How do you grip a surface that mixes flexible, polar side chains with a few small hydrophobic ones? That is the problem posed by this site on the I78 family peptidase inhibitor from Pseudomonas typographi, where a glutamine-rich helix and a short loop lie beside a strand. The binder is a nanobody, numbered sequentially along its chain. All structures and binding effects here are computed, not measured.

Target: MDNQHVVQALQHLLGTTYDKTTKSTVTELTGRTRVVGPNDITTREFDLQRVHVRVGAQGRIEAITFG

Starting nanobody: EVQLVESGGGLVQPGGSLRLSCAASGRIGSNYIMAWFRQAPGQEREFVAGILLGGGTTLYADSVRGRFTNSRDNSKNTLYLQMNSLRAEDTAVYYCAAANIGMGIKVNGESFYDYWGQGTLVTVSS

The two are predicted to dock like this:
């Protein structure tokens, strides 16, 4: 599944609250094993297969990016 | 090239309703988000509402959730914003924006959006 299809597969998560199940849900929906949440420490490497999930001040998912 | 043209702004009393339209032209398809932003005088432009064209997912800022509804005409590249229960703090210039989501999505990020309309003024005043 390429990154374009990953965004499409995850679009229903946008606007929902990020919680401890969100990373496993992303992996289940996309097959992507490298998933970074808003509170995770990441390495400096650049990996277009790695999915980043960002939240706003209210804890709602507002970004899905790759790198 | 995508061009966006907003319409439907005007003067409305508190508690009233207004419907904004954004007509899109050019190559805009299922791999896009369309969104509404607004800017009150002296304030930063803020996200209001968005819709992902491929799956139809709608997104709302907490300040408008339950009062505003995004929708689109399936036969046209036209986005609508139905605004109900309007308040004085909803007074702003409303902008339509669009972005390709193929490289990711930052719904609330003003700089994420590549295409912008010229804006339509909404004034909520008694």
């Amino acid at each position: 599944m390429d990154n374009q299809h990953v965004v499409q597969a995850l679009q229903h998560l946008l606007g929902t609250t990020y919680d401890k199940t969100t990373k496993s849900t992303v992996t289940e929906l996309t097959g992507r094993t490298r998933v970074v949440g808003p509170n995770d420490i990441t390495t400096r490497e650049f990996d277009l297969q790695r999915v980043h999930v960002r939240v706003g001040a209210q804890g709602r998912i507002e970004a899905i990016t790759f790198g | 090239e995508v061009q966006l043209v907003e319409s439907g702004g005007g003067l409305v009393q508190p508690g009233g309703s207004l419907r904004l339209s954004c007509a899109a032209s050019g190559r805009i398809g299922s791999n896009y988000i369309m969104a509404w932003f607004r800017q009150a005088p002296g304030q930063e432009r803020e996200f209001v509402a968005g819709i992902l064209l491929g799956g139809g997912t709608t997104l709302y800022a907490d300040s408008v959730r339950g009062r505003f509804t995004n929708s689109r005409d399936n036969s046209k590249n036209t986005l609508y914003l139905q605004m109900n229960s309007l308040r004085a703090e909803d007074t702003a210039v409303y902008y339509c924006a669009a972005a390709n989501i193929g490289m990711g999505i930052k719904v609330n990020g003003e700089s994420f959006y590549d295409y912008w309309g010229q804006g339509t003024l909404v004034t909520v005043s008694s």

Each design mutates the incumbent, the best binder so far.

## Design 1: V107L

Val107 in CDR3 lies against target Glu62, their backbones hydrogen-bonded. The predicted affinity with V107L exceeds that of the starting nanobody, so it becomes the incumbent. Leucine keeps both contacts. Elsewhere, binder Asn31 gains a hydrogen bond to target Gln4 and Gly55 loses one to target Gln11, so a shift in seating may contribute.

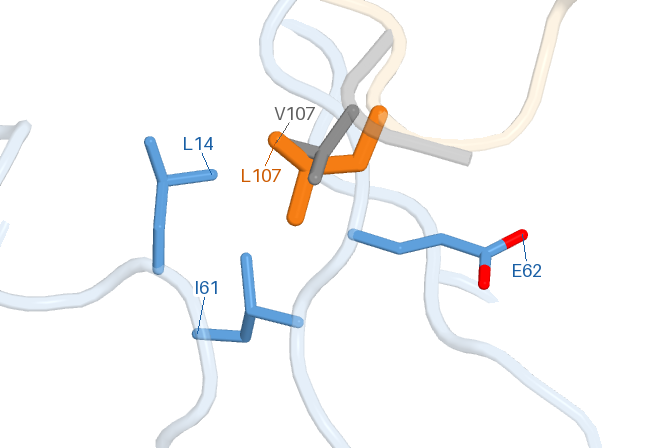
V107L near target Leu14, Ile61 and Glu62, with the old side chain gray, the new orange and the target blue. Each close-up shows one of several predicted models, with close polar atoms joined by dashes; a bond that most other predictions lack is treated as absent in the text.

## Design 2: G55Q and L107F

Gly55 in CDR2 grazes target Gln11, while Leu107 holds target Glu62. Here the pair sharply lowers predicted binding. No reliable pose emerges, and neither mutation can be blamed individually.

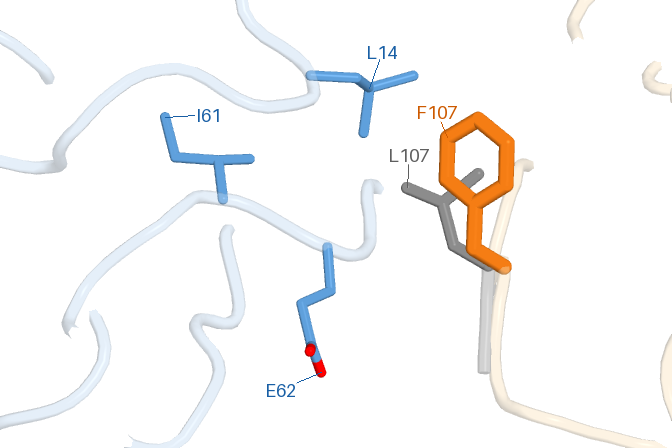
L107F near target Leu14, Ile61 and Glu62.

## Design 3: G55N, G104S and L107G

The same two positions change along with CDR3's Gly104, which skims target Val7, Ile64 and Phe66. Owing to this trio, the modelled complex weakens greatly and its geometry becomes uncertain. Losing leucine's packing or either glycine's flexibility could be responsible.

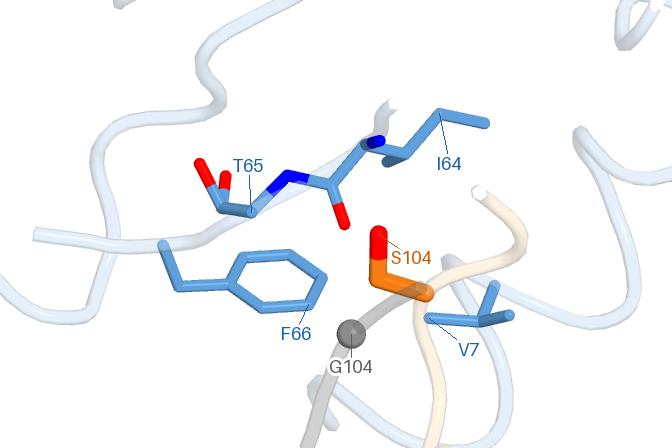
G104S overlaid on the earlier pose, near target Val7, Ile64, Thr65 and Phe66.

## Design 4: I101Q

Ile101 in CDR3 rests on Val7 of the target helix. The computed verdict on I101Q is strongly detrimental, with no dependable docking. A polar amide is probably a poor cover for valine's methyl groups.

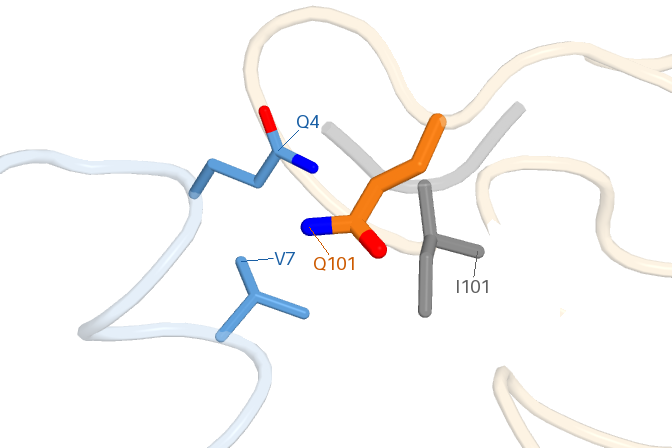
I101Q near target Gln4 and Val7.

## Design 5: G55N and L59M

In CDR2, Gly55 brushes target Gln11 and Leu59 sits on target Leu14. This variant's predicted binding is far weaker than the incumbent's. Asn55 only grazes target Gln8, Met59 hardly reaches target Gln11 and Leu14, and binder Asn31 loses its bond to target Gln4. Looser cover of Leu14 is one plausible cost.

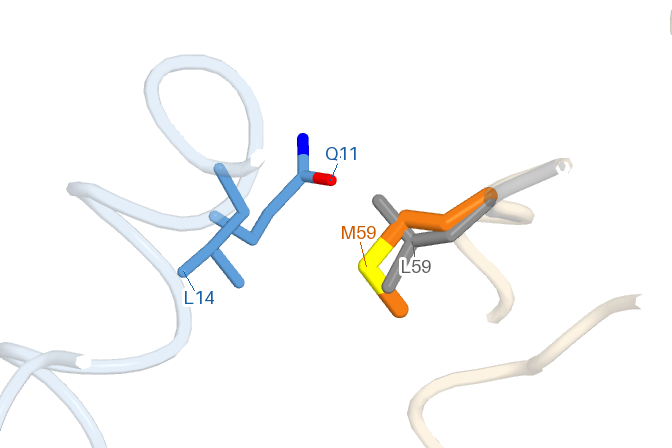
L59M near target Gln11 and Leu14, with the old binder overlaid on the new pose.

## Design 6: N31G and T57I

Asn31 in CDR1 hydrogen-bonds to target Gln4 and Gln8; Thr57 in CDR2 lightly touches target Gln11. If you make N31G and T57I, predicted binding goes down steeply, leaving no trustworthy pose. Both remove polar groups facing glutamines, which may explain it.

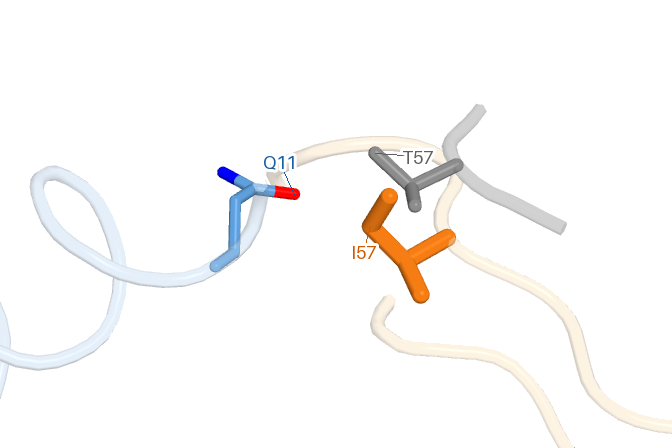
T57I near target Gln11.

## Design 7: L52I

Leu52 in CDR2 leans on target Gln11. The affinity predicted for L52I exceeds the incumbent's, and the mutation is kept. Isoleucine preserves that contact, while binder Leu107 now reaches target Leu14. Branching nearer the backbone may subtly reseat the loops.

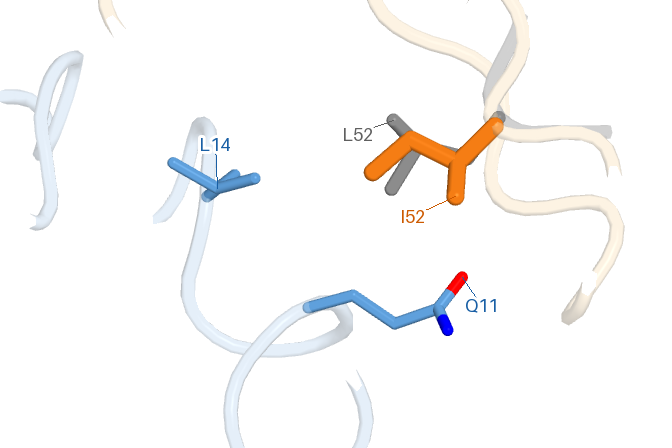
L52I near target Gln11 and Leu14.

## Design 8: G102A

Gly102 in CDR3 skims target Asn3 and Gln4. Here G102A keeps predicted binding about steady, so the incumbent stays. Ala102 and Ile101 now meet target Gln4, and Ile52 and Thr57 meet target Leu14. However, Ile105 leaves Leu14, and framework Asp62 loses its salt bridge to target Arg60, from which binder Arg65 also withdraws. These changes seem to cancel.

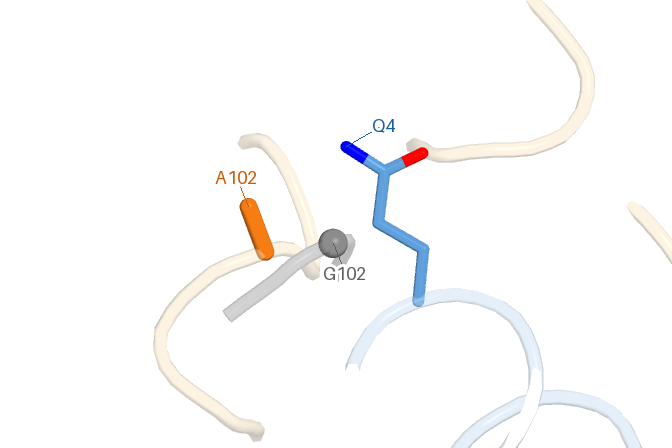
G102A near target Gln4.

## Design 9: I105G

Ile105 in CDR3 contacts target Leu14 and Ile64 and pairs with Ile64's backbone. Owing to I105G, the predicted complex weakens severely and has no clear pose. Glycine could still make the backbone bond, so the hydrophobic side chain likely matters.

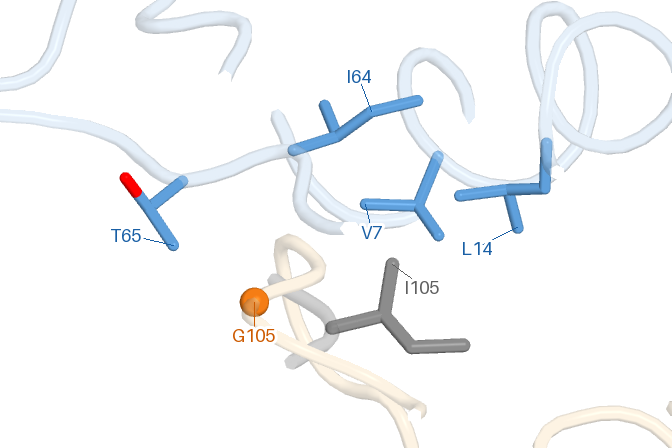
I105G overlaid on the earlier pose, near target Val7, Leu14, Ile64 and Thr65.

## Design 10: S30T and I101V

Ser30 in CDR1 brushes target Gln8, and Ile101 covers target Val7. The computed verdict on this pair is heavily detrimental. Thr30 gains a backbone hydrogen bond to target Gln8 and Phe112 meets target Thr65, but Val101 trades target Val7 for Gln4. Binder Asn31 loses both glutamine bonds, and Leu59 leaves target Leu14. The losses apparently dominate, whichever mutation causes them.

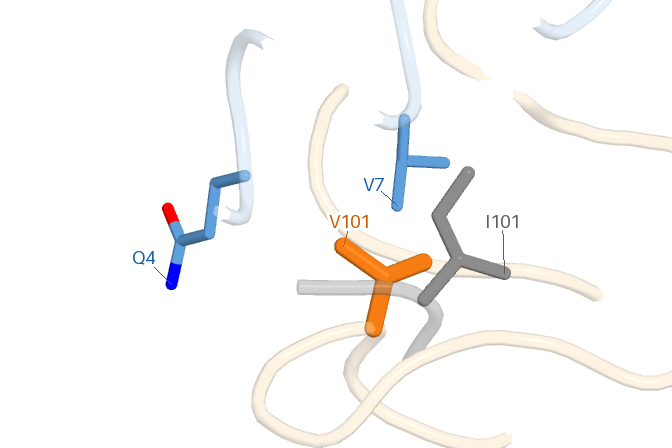
I101V near target Gln4 and Val7.

## Design 11: G104M

Gly104 lies just off target Val7 and the strand from Ile64 to Phe66. With G104M, expected binding is much weaker than the incumbent's, and the binder cannot be placed reliably. There may be little room for a side chain.

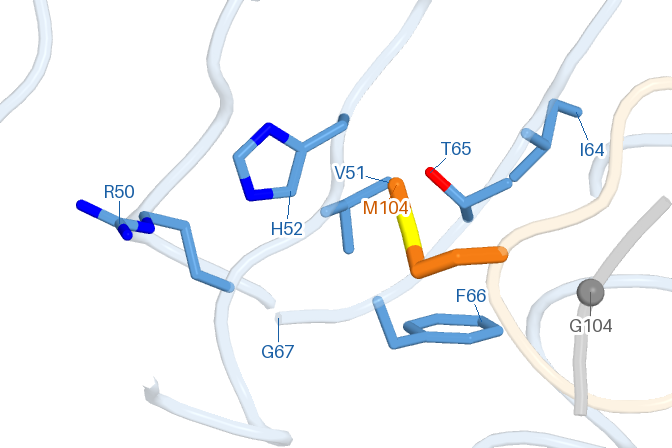
G104M overlaid on the earlier pose, near target Arg50 to His52 and Ile64 to Gly67.

## Design 12: I105K

Ile105 bridges target Leu14 and Ile64. If you make I105K, predicted binding plunges and no credible pose remains. Lysine offers length, but burying its charge among hydrophobic residues is probably costly.

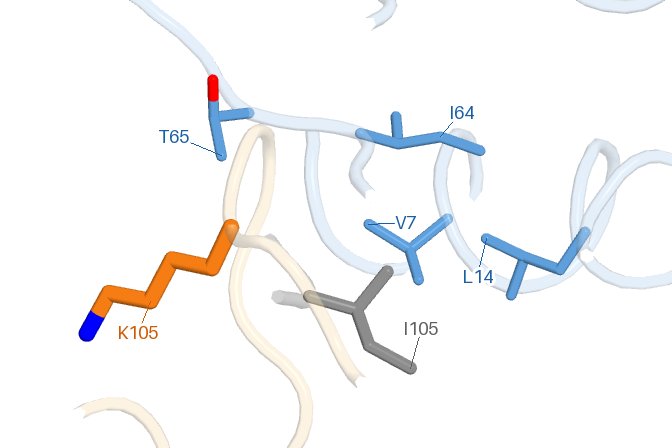
I105K overlaid on the earlier pose, near target Val7, Leu14, Ile64 and Thr65.

## Design 13: L59I, G102Y and L107F

Leu59 and Leu107 both touch target Leu14, Leu107 also holds target Glu62, and Gly102 grazes target Asn3 and Gln4. The trio's predicted affinity exceeds the incumbent's, and all three carry forward. Ile59 stays on Leu14, Tyr102 rests on Gln4, and Phe107 keeps leucine's contacts while reaching target Gly15. Binder Asn108 also meets target Glu62.

Broader packing may explain the gain, though credit cannot be divided. Since Phe107 is tolerated here, G55Q looks the likelier problem in design 2, albeit in a different background.

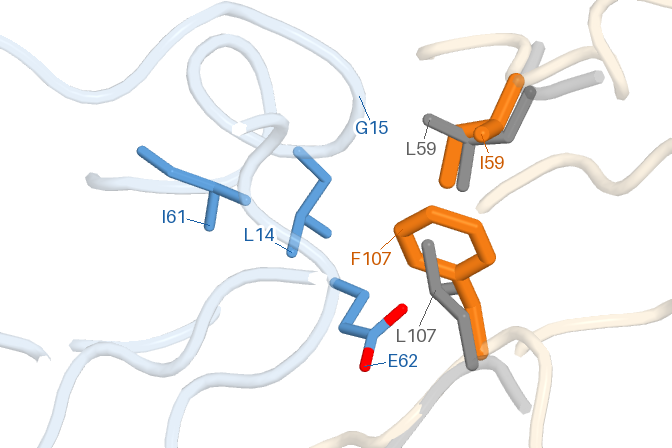
L107F and L59I near target Leu14, Gly15, Ile61 and Glu62.

## Design 14: G104L

Gly104 still skims target Val7, Ile64 and Phe66. Here G104L drastically lowers predicted binding, and the pose is unresolved. Even beside hydrophobic neighbours, leucine presumably crowds the strand or strains the loop.

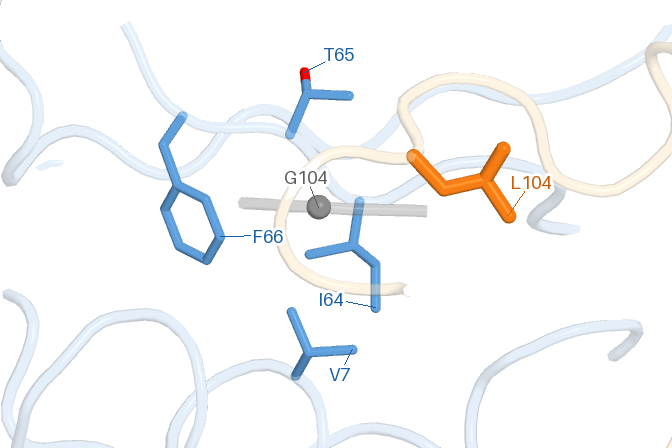
G104L overlaid on the earlier pose, near target Val7, Ile64, Thr65 and Phe66.

## Design 15: I101Y and Y102A

Ile101 sits on target Val7, and Tyr102 on target Gln4. Owing to these mutations, the modelled complex strengthens, giving a new incumbent. Tyr101 covers Val7 and both touches and hydrogen-bonds to target Gln8, which binder Asn31 releases. Ala102 only grazes the helix, and binder Lys106 gains a salt bridge to target Glu62. Tyrosine plausibly combines hydrophobic cover with a polar tip, though it is not tested alone.

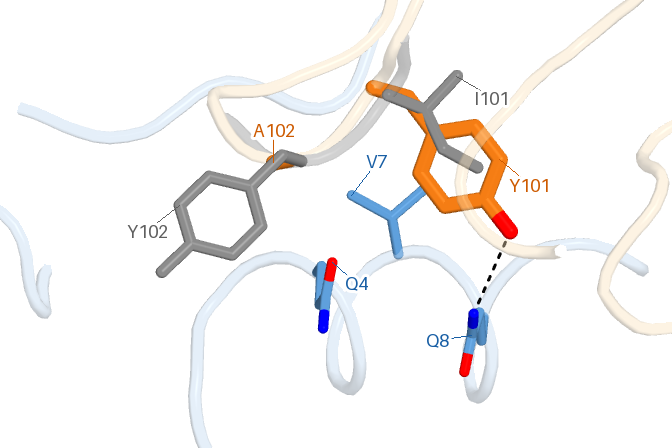
I101Y and Y102A near target Gln4, Val7 and Gln8.

## Design 16: T57W

Thr57 now nestles against target Gln11 and hydrogen-bonds to it. The computed verdict on T57W is essentially neutral, so threonine stays. Tryptophan keeps hold of Gln11, bonds to target Leu14's backbone and reaches target His12, but the Lys106 salt bridge disappears. The extra contact may merely offset that loss.

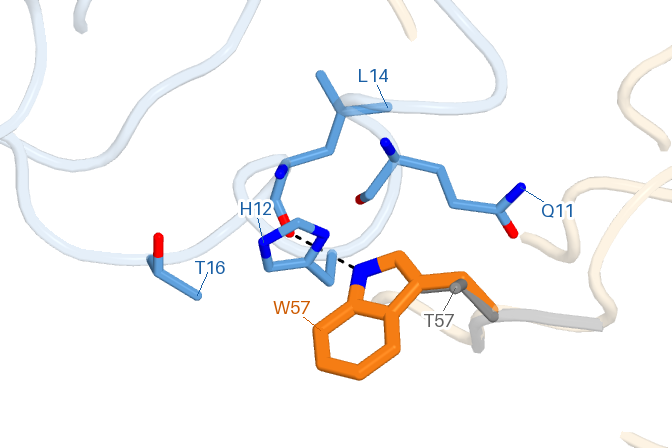
T57W near target Gln11, His12, Leu14 and Thr16.

## Design 17: I105Q

Ile105 now contacts target Val7 as well as Leu14 and Ile64. The I105Q variant's predicted binding is far weaker than the incumbent's, without a convincing pose. Even an uncharged polar group seems unsuited to this hydrophobic patch.

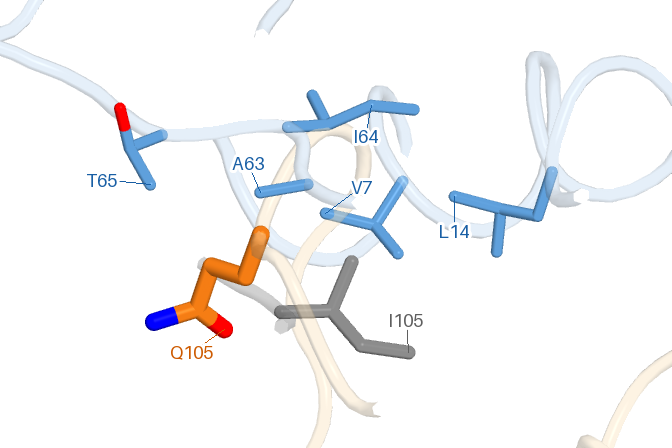
I105Q overlaid on the earlier pose, near target Val7, Leu14, Ala63, Ile64 and Thr65.

## Design 18: G104N

Gly104 remains close to target Val7, Ile64, Thr65 and Phe66. If you make G104N, predicted binding falls a long way. Asparagine does settle against Thr65, but Asn31's bond to target Gln4, Tyr101's bond to target Gln8 and the Lys106 salt bridge all vanish. Accommodating a side chain apparently disturbs the wider interface.

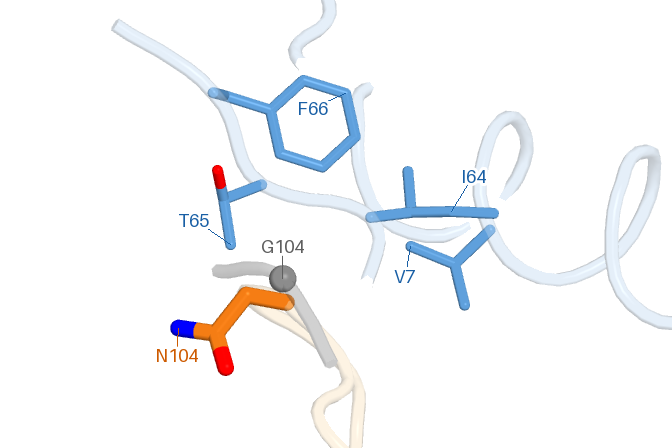
G104N near target Val7, Ile64, Thr65 and Phe66.

## What the predictions favor

The best overall is design 15, carrying L52I, L59I, I101Y, G102A and V107F. Its interface is confidently modelled, and its predicted binding is far better than the start's.

Final nanobody: EVQLVESGGGLVQPGGSLRLSCAASGRIGSNYIMAWFRQAPGQEREFVAGIILGGGTTIYADSVRGRFTNSRDNSKNTLYLQMNSLRAEDTAVYYCAAANYAMGIKFNGESFYDYWGQGTLVTVSS

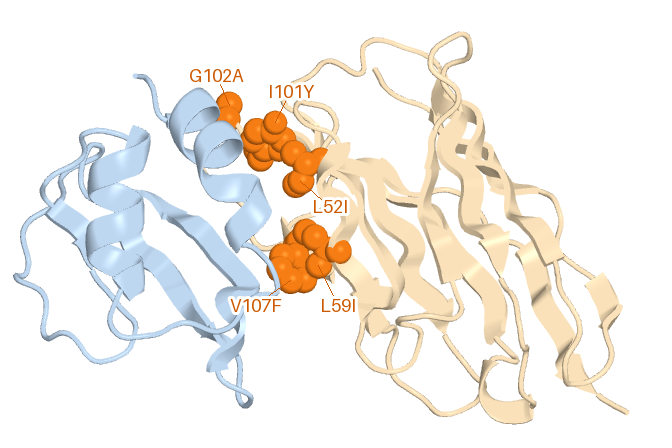
The final complex, with the target pale blue, the binder pale orange and mutated side chains as orange spheres.

The predictions favor a CDR3 that pairs with the target strand, through backbone bonds from binder 105 to target Ile64 and from binder 107 to target Glu62, while covering the hydrophobic patch alongside. That means isoleucine at 105, leucine or phenylalanine at 107, and a branched aliphatic residue at 59, all converging on target Leu14. Position 101 suits a sizeable residue over target Val7, with tyrosine also reaching Gln8.

Around that core, binder Ser30, Asn31 and Thr57 hydrogen-bond to the helix glutamines, and Ile52 rests on target Gln11. Binder Lys106 and Asp62 complement target Glu62 and Arg60, respectively. Position 102 accepts varied sizes, and 57 tolerates tryptophan.

Avoid replacing Gly104, removing the side chain at 105 or making it polar, and putting glutamine at 101. Be wary of changing Gly55 or Asn31 too, although their poor predictions come only from combined mutations.